# Swapping side chains on a minibinder against a Rhodospirillales PAS domain protein

The target is a PAS domain-containing protein from Rhodospirillales, possibly just one domain of it. The site combines helices, loops and strands, with exposed hydrophobic side chains bordered by arginines and aspartates.

Target sequence: MKRYTEEERQVWEEKNRALYEYWLSIHPDKTTLPGRQHLDPMDIPALLPNIWLVDVVQDPLRFRFRLFGTAHYAAMDRDCTGMWIDEAFPDFTRSGFDQDYINIVETKLPSYRKGSASYHIPNYKTIERIMLPLAENGTDVDMILALTVYF

Starting minibinder, 63 residues: MYEYMTKEELKEFKKWSKAWLRVLSYDGFDPDNATEEQKKDKEGPKDLMELAEKVLKRKEEQQ

A model of the two together, with the target as the first chain:
């Protein structure tokens, strides 16, 4: 499912654009989301250090870190792999940072953001990140494929 | 980027890519209750990404 036009993506940071275009390329068809089974790290070796993955767990809806690329270790000062996001970052729910995640699950559409990285990552001024829905059954979002570049 | 890898690096990259995929297949991962296979597989993604960074640096230095 397409949310961003090619013209809009032309101004994105290169790795963000590349991952979005990869995600488009692995769709089984126009109405079916790709799942984790369609990912092949051999197709995107240059992107792997900046990738991170989140489990989407239902009933109730909750988010857990599955995997972090090495680029995120210096930025986060710790390894949050396997942690619930709301436990790793208590302000996740309270401050509404979870809204982009919830929107991706509900709409099945990607989310691109360029903005300040101020409060979690004091040595960086700006991030660009893309978050992309994955669904193993093609329909129900069960994972978020993400990439972040720090400036 | 593969053109900047040695033959041995490519062999390791392929091996660790399989581990990366296996980590995605688990029904969650709890370090306190992980199987020995799961513990071993978790190291593969780290090695994969470190190799990717090394090769990207090599590519940038040769351009």
């Amino acid at each position: 499912m397409k949310r961003y036009t090619e013209e809009e993506r032309q101004v994105w940071e290169e790795k963000n654009r590349a991952l979005y275009e990869y995600w488009l390329s692995i769709h089984p068809d126009k109405t079916t989301l790709p799942g984790r089974q369609h990912l092949d790290p051999m197709d995107i070796p240059a992107l792997l250090p900046n990738i991170w993955l989140v489990d989407v767990v239902q009933d109730p809806l909750r988010f857990r870190f599955r995997l972090f690329g090495t680029a995120h270790y210096a930025a986060m000062d710790r390894d949050c792999t396997g942690m619930w996001i709301d436990e790793a970052f208590p302000d996740f729910t309270r401050s509404g940072f979870d809204q982009d995640y919830i929107n991706i699950v509900e709409t099945k559409l990607p989310s691109y953001r360029k903005g300040s990285a101020s409060y979690h990552i004091p040595n960086y001024k700006t991030i660009e990140r893309i978050m992309l829905p994955l669904a193993e059954n093609g329909t129900d979002v069960d994972m978020i494929l993400a990439l972040t570049v720090y400036f | 980027m593969y053109e900047y890898m040695t033959k041995e690096e490519l062999k390791e990259f392929k091996k660790w890519s399989k581990a990366w995929l296996r980590v995605l297949s688990y029904d969650g991962f709890d370090p306190d209750n992980a199987t020995e296979e799961q513990k071993k597989d978790k190291e593969g993604p780290k090695d994969l990404m470190e190799l990717a960074e090394k090769v990207l640096k090599r590519k940038e230095e040769q351009q």

All structures here, and every verdict on which way binding moves, come from computation with no measurement to confirm them.

The binder starts with two helices on the site. Helix 1 lays F13, W20 and L21 over the target's P41 region, and the backbone around its end hydrogen-bonds to target R36 and R66. Helix 2 sets M49 against target L48 and the stretch from L67 to T70. Each round modifies the incumbent, meaning the best design so far.

## Round 1: W20F

W20F is expected to help, and this design becomes the incumbent. The tryptophan in helix 1 touches target L39, P41, L48, L53 and L67, whereas phenylalanine keeps only P41, L48 and L67. Other residues move in: binder V23 meets target R66, binder L24 reaches target L39, and the backbone of binder F29 hydrogen-bonds to target R64. The smaller ring probably still suits this hydrophobic patch while letting its neighbors settle closer.

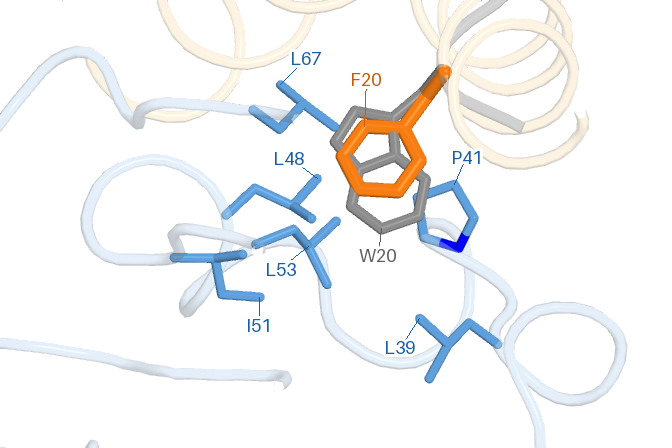
W20F, with the old side chain in gray, the new one in orange, and target residues including P41, L48 and L67 in blue. The close-ups each come from a single predicted structure, whose polar contacts are dashed; the discussion ignores those that don't recur across predictions.

## Round 2: L21K

L21K leaves predicted binding about the same, so it is not kept. Lysine rests on target P41 just as leucine does from this spot in helix 1, presumably because its hydrocarbon stem can cover a proline ring too. Nearby, binder F20 trades target L48 for L53.

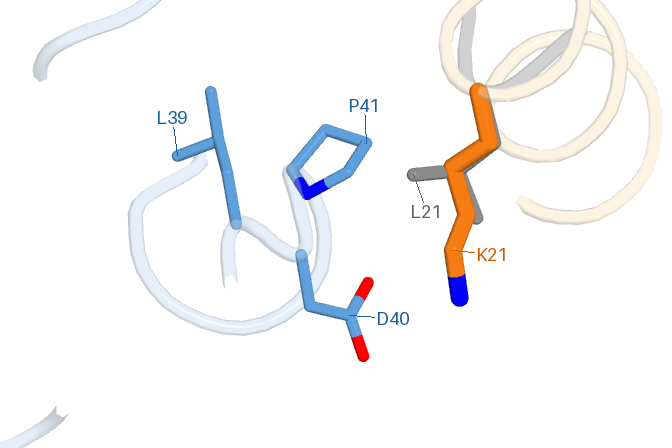
L21K beside target L39, D40 and P41.

## Round 3: L21Y

The calculation disfavors L21Y, and leucine stays. Tyrosine adds target D40 to the existing P41 contact, and binder K42 reaches target T81, but binder F20 loses target L48. That loss also occurs with the harmless lysine, so the contacts don't explain the difference.

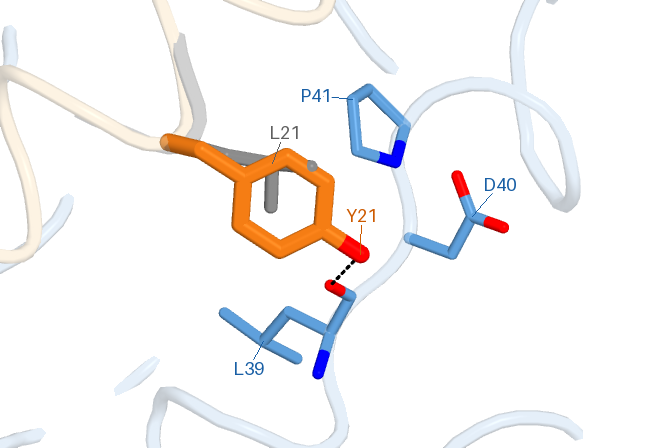
L21Y with target L39, D40 and P41.

## Round 4: L24D

L24D brings a large predicted loss and is dropped. Near the end of helix 1, leucine lies against target L39 and L53 while its backbone hydrogen-bonds to target R36 and R66. Aspartate keeps only the R66 bond, and binder V23 lets go of that arginine altogether.

A new salt bridge from binder D27 to target R64 does not make up for it. Despite the arginines nearby, side chain 24 faces leucines, where a charge is likely costly to strip of water.

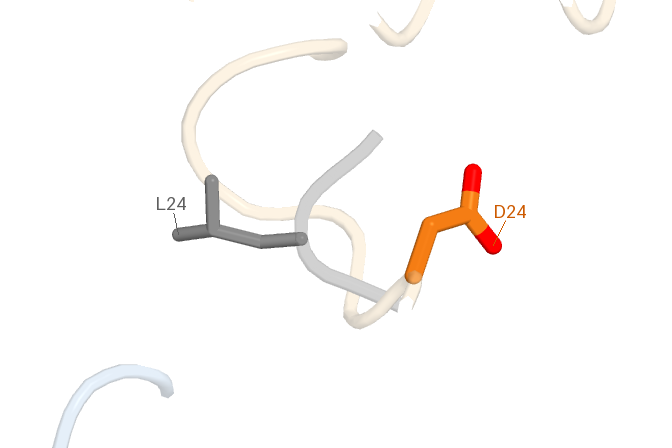
L24D, with the old binder laid onto the new pose and no target residue near enough to draw.

## Round 5: F20W + D30E + L56F

With F20W + D30E + L56F, the design is predicted to bind more weakly, and the incumbent stands. Tryptophan regains target L39 and L53, loop residue E30 turns a marginal contact with target R64 into a salt bridge, and F56 in helix 2 stays on target A46.

However, binder L24 loses target L39 and binder F29 loses its bond to target R64, both gains from round 1. That casts suspicion on the tryptophan, though the other swaps may contribute.

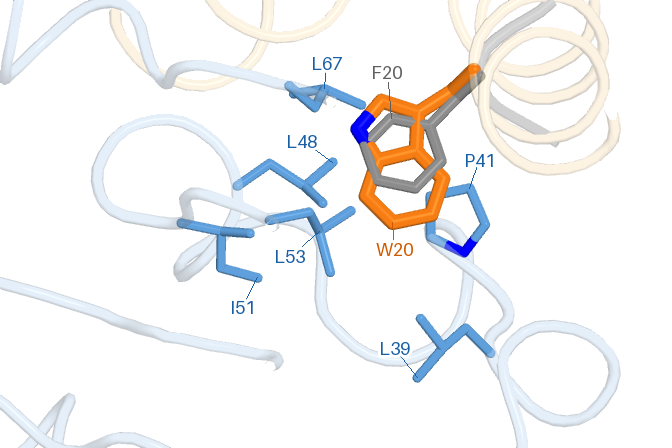
F20W among target L39, P41, L48, L53 and L67.

## Round 6: M49K

M49K is expected to hurt badly and is discarded. From helix 2, methionine spreads across target L48, P49, G69 and T70. Lysine holds on to target P49 and otherwise touches only A71. Its charged tip probably avoids the largely nonpolar surface that methionine covers, and a new salt bridge between binder K42 and target D79 fails to compensate.

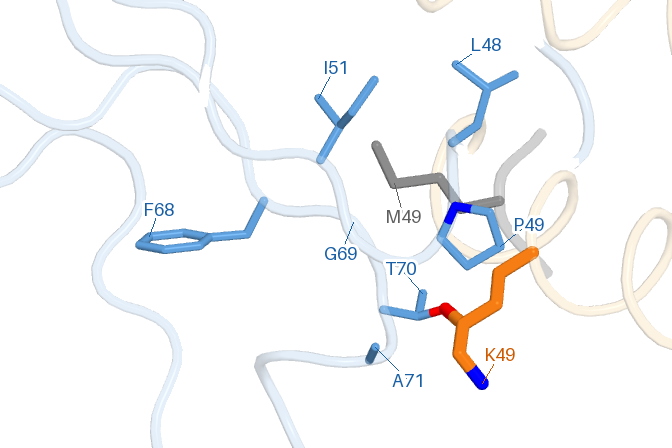
M49K near target L48, P49, G69, T70 and A71.

## Round 7: M49H

M49H is a predicted loss, so methionine remains. Histidine keeps target L48, G69 and T70 and even hydrogen-bonds to the backbone of that leucine, but gives up target P49. Binder F29 also loses its bond to target R64. Staying on the patch may be why histidine costs less than lysine, while its polarity may be why it trails methionine.

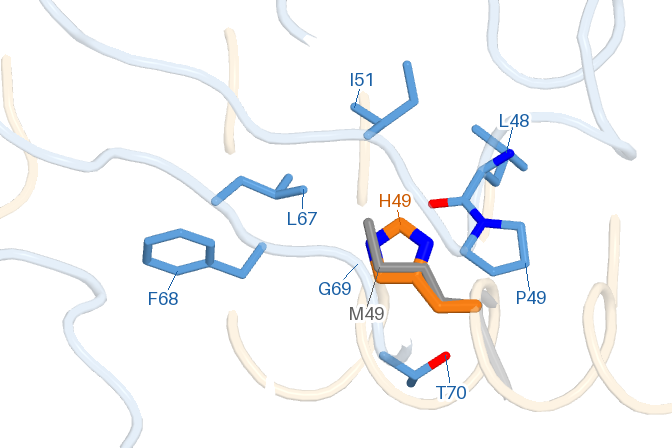
M49H against target L48, P49, G69 and T70.

## Round 8: P45I + M49F + L56M

P45I + M49F + L56M, all in helix 2, comes out about level in the calculation and is not adopted. Binder I45 only grazes target L67, on which the proline rests, and binder M56 keeps target A46. Binder F49 covers much the same surface as methionine, exchanging target P49 for F68. This fits a preference for nonpolar bulk at position 49, although the swaps could be offsetting one another.

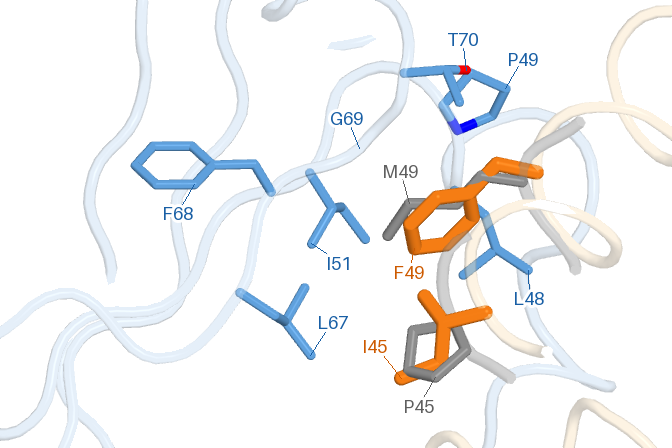
M49F and P45I with target L48, P49 and L67 through T70.

## Round 9: Y2F + S25T + F29L

Y2F + S25T + F29L is disfavored by the calculation, and none is kept. Without its hydroxyl, binder residue 2 still lies on target M42 and P45 but cannot hydrogen-bond to the M42 backbone. T25 in helix 1 is peripheral, like the serine. In the binder's loop, L29 loses the phenylalanine's contact with target R66 and its backbone bond to target R64. Either missing hydrogen bond could matter, as could the packing lost by binder F20, V23 and L24.

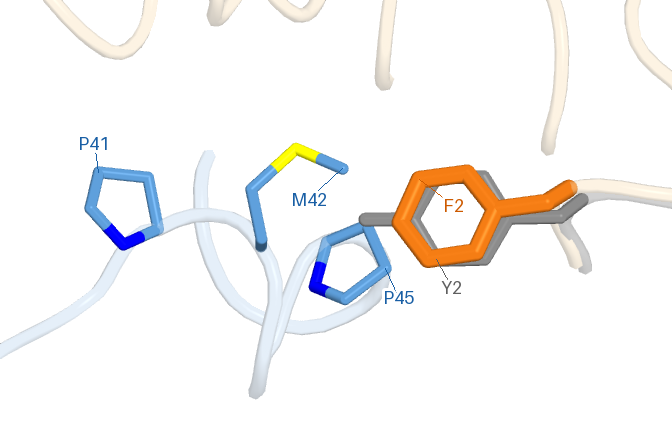
Y2F next to target P41, M42 and P45.

## Round 10: K42M

K42M gives a predicted gain and joins W20F in the incumbent. This helix 2 lysine has no lasting contact with the target, while methionine brushes target R66, L67 and T81. Binder D30 also settles against target R64. Such light contacts explain little alone, but removing a positive charge near the target's arginines plausibly helps.

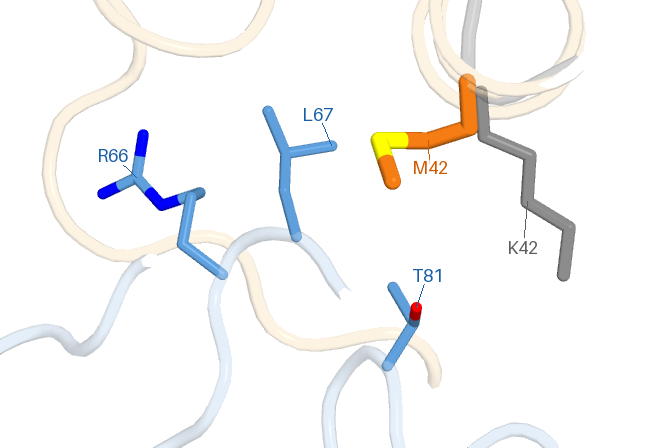
Binder swap K42M near target R66, L67 and T81.

## Round 11: F13Y + L24F + D27S

The F13Y + L24F + D27S design is predicted to bind far more weakly and is set aside. Binder Y13 keeps the phenylalanine's contacts and adds a hydrogen bond to the backbone of target P41, while loop position 27 stays marginal. Binder F24 still touches target L39 and L53, but loses target M143 and the backbone bonds to R36 and R66. A rigid ring may push the helix end off those arginines, though this swap is not tested alone.

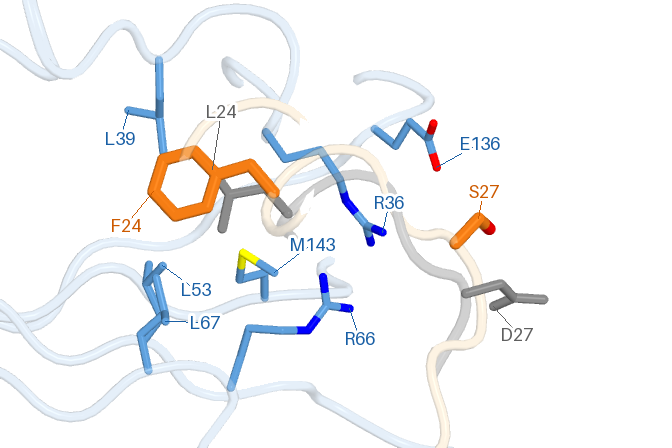
L24F and D27S with target R36, L39, L53, R66, E136 and M143.

## Round 12: M1L

The calculation strongly disfavors M1L, so the incumbent is unchanged. Both side chains sit on target P45 and A46 at the binder's N-terminus, and the only contact lost is between binder D30 and target R64. The contacts do not account for so large an effect.

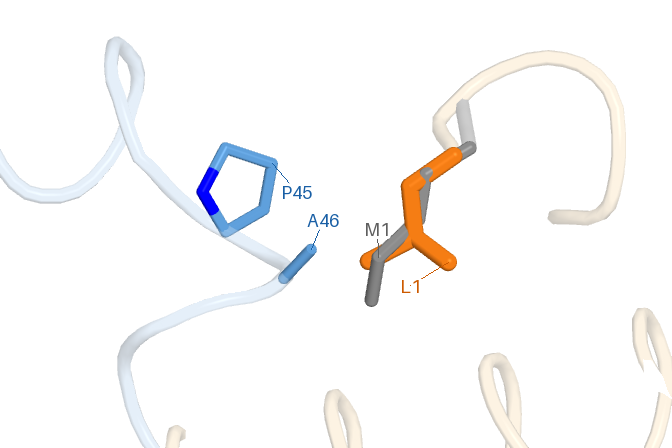
M1L beside target P45 and A46.

## Round 13: L21K + Y26F + L48M

L21K + Y26F + L48M is predicted to bind more tightly, and all three swaps enter the incumbent. Binder K21 keeps target P41 and now forms a salt bridge with target D40. Loop residue F26 preserves the backbone bonds to target R36 and R66, and M48 in helix 2 covers target P41 and L48 as the leucine does. Binder F29 gives up target R64 and R66.

The salt bridge is a tempting explanation, but L21K alone makes neither that bridge nor a predicted gain in round 2. The credit belongs to the combination.

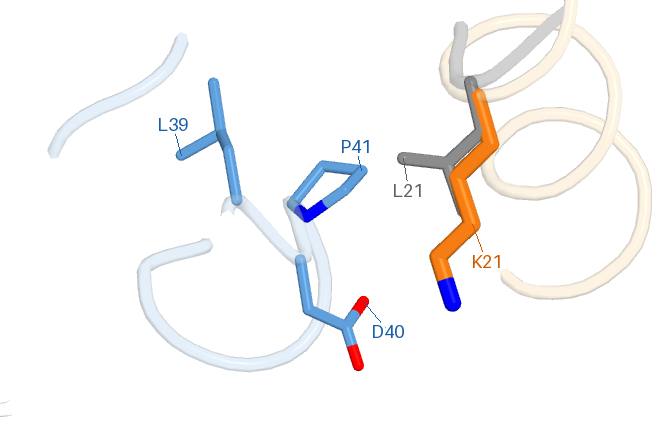
L21K alongside target L39, D40 and P41.

## Round 14: F29L + M48A + L56I

F29L + M48A + L56I is expected to hurt and is not carried forward. Binder residue 29 moves from target T81 to R64 and R66, and I56 stays on target A46. Alanine at binder position 48 loses target P41 and scarcely reaches target L48, likely leaving hydrophobic surface poorly covered. The bridge from binder K21 to target D40 also disappears.

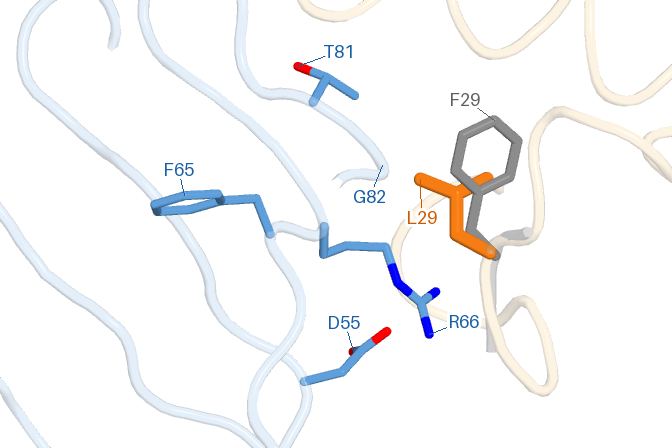
F29L with target D55, F65, R66, T81 and G82.

## Round 15: L56I

L56I alone makes no appreciable predicted difference, and leucine stays. Either isomer rests on target A46, with nothing shifting elsewhere. This suggests that the predicted loss in round 14 comes from F29L, M48A or both.

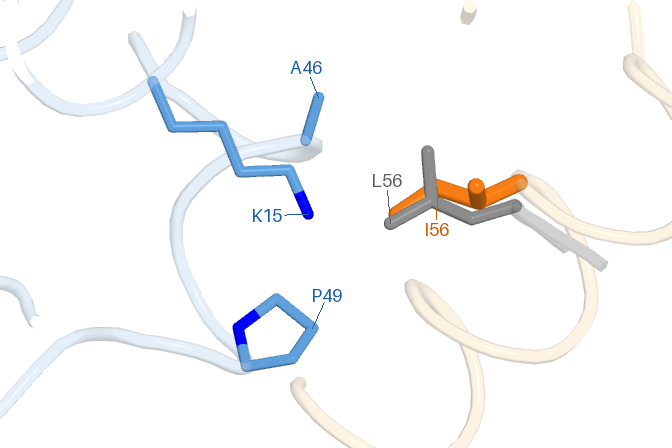
L56I near target K15, A46 and P49.

## Round 16: F20W + L24M + P31S

A large predicted loss follows from F20W + L24M + P31S, and the incumbent holds. Tryptophan touches the same target residues as phenylalanine. Binder M24 keeps its backbone bonds but trades target L39 for R36, L53 and M143, and loop residue S31 adds a backbone hydrogen bond with target G82.

Meanwhile, binder K21 stops packing against target D40 and P41, and binder D30 loses its salt bridge to target R64. Extra bulk at position 20 may disturb the surrounding fit, consistent with rounds 1 and 5, but its share cannot be separated.

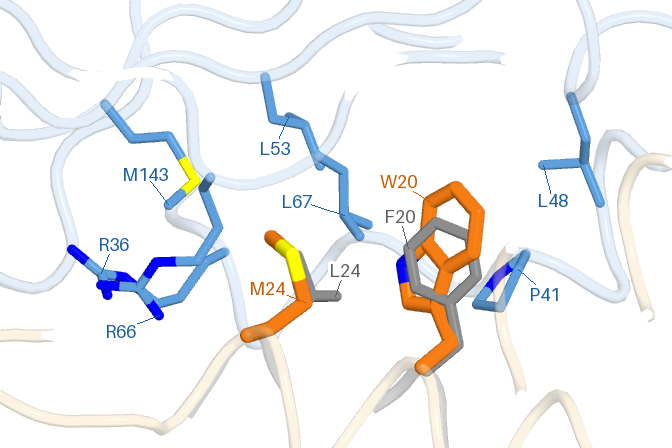
L24M and F20W among target R36, P41, L48, L53, R66, L67 and M143.

## Round 17: F13G

F13G is disfavored by the calculation and is left out. The ring in helix 1 covers target M42 and P45, whereas glycine hardly reaches that methionine. Binder M48 picks up target M42, but binder V23 no longer leans on target R66. Lost hydrophobic cover and glycine's poor helix propensity are both plausible causes.

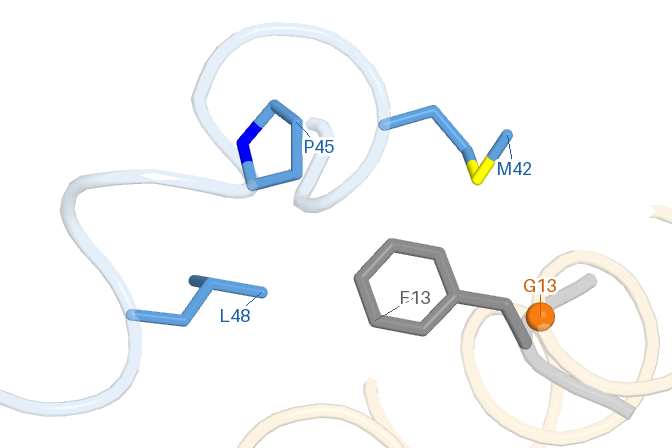
F13G facing target M42, P45 and L48.

## The final design: W20F + L21K + Y26F + K42M + L48M

The best design is the incumbent from round 13. It is predicted to bind far more tightly than the start, and its interface is modelled with confidence.

Final sequence: MYEYMTKEELKEFKKWSKAFKRVLSFDGFDPDNATEEQKKDMEGPKDMMELAEKVLKRKEEQQ

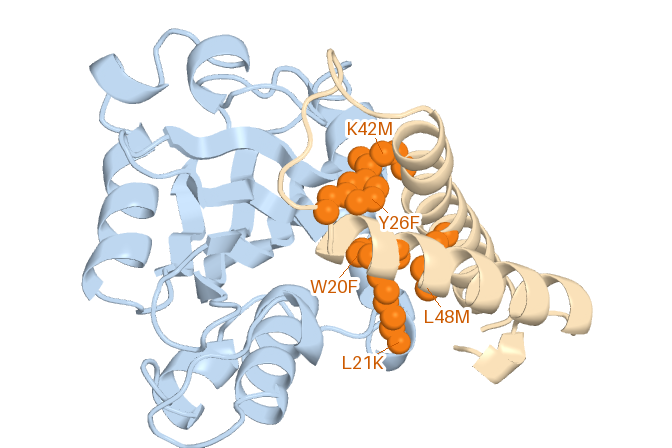
The final complex, with the target in pale blue, the binder in pale orange and side chains that differ from the start as orange spheres.

## What this target wants from a binder

The predictions favor well-sized nonpolar side chains over the target's L39, P41, M42, P45, L48 and L67. On the binder, that means a ring at 13, phenylalanine rather than tryptophan at 20, leucine at 24 and methionine at 49, where phenylalanine may be tolerated. Methionine is also preferred over lysine at 42 and, for unclear reasons, over leucine at 1. Position 48 seems to need bulk, while 56 accepts leucine or isoleucine.

Around that core, the favored design keeps backbone hydrogen bonds from the end of helix 1 to target R36 and R66, and the bond from binder Y2 to the backbone of target M42. Binder K21, D30 and K46 pair with target D40, R64 and D79, respectively. The calculations argue against aspartate at binder position 24, lysine or histidine at 49, tyrosine at 21 and glycine at 13, and an extra salt bridge is not expected to rescue a disrupted hydrophobic core.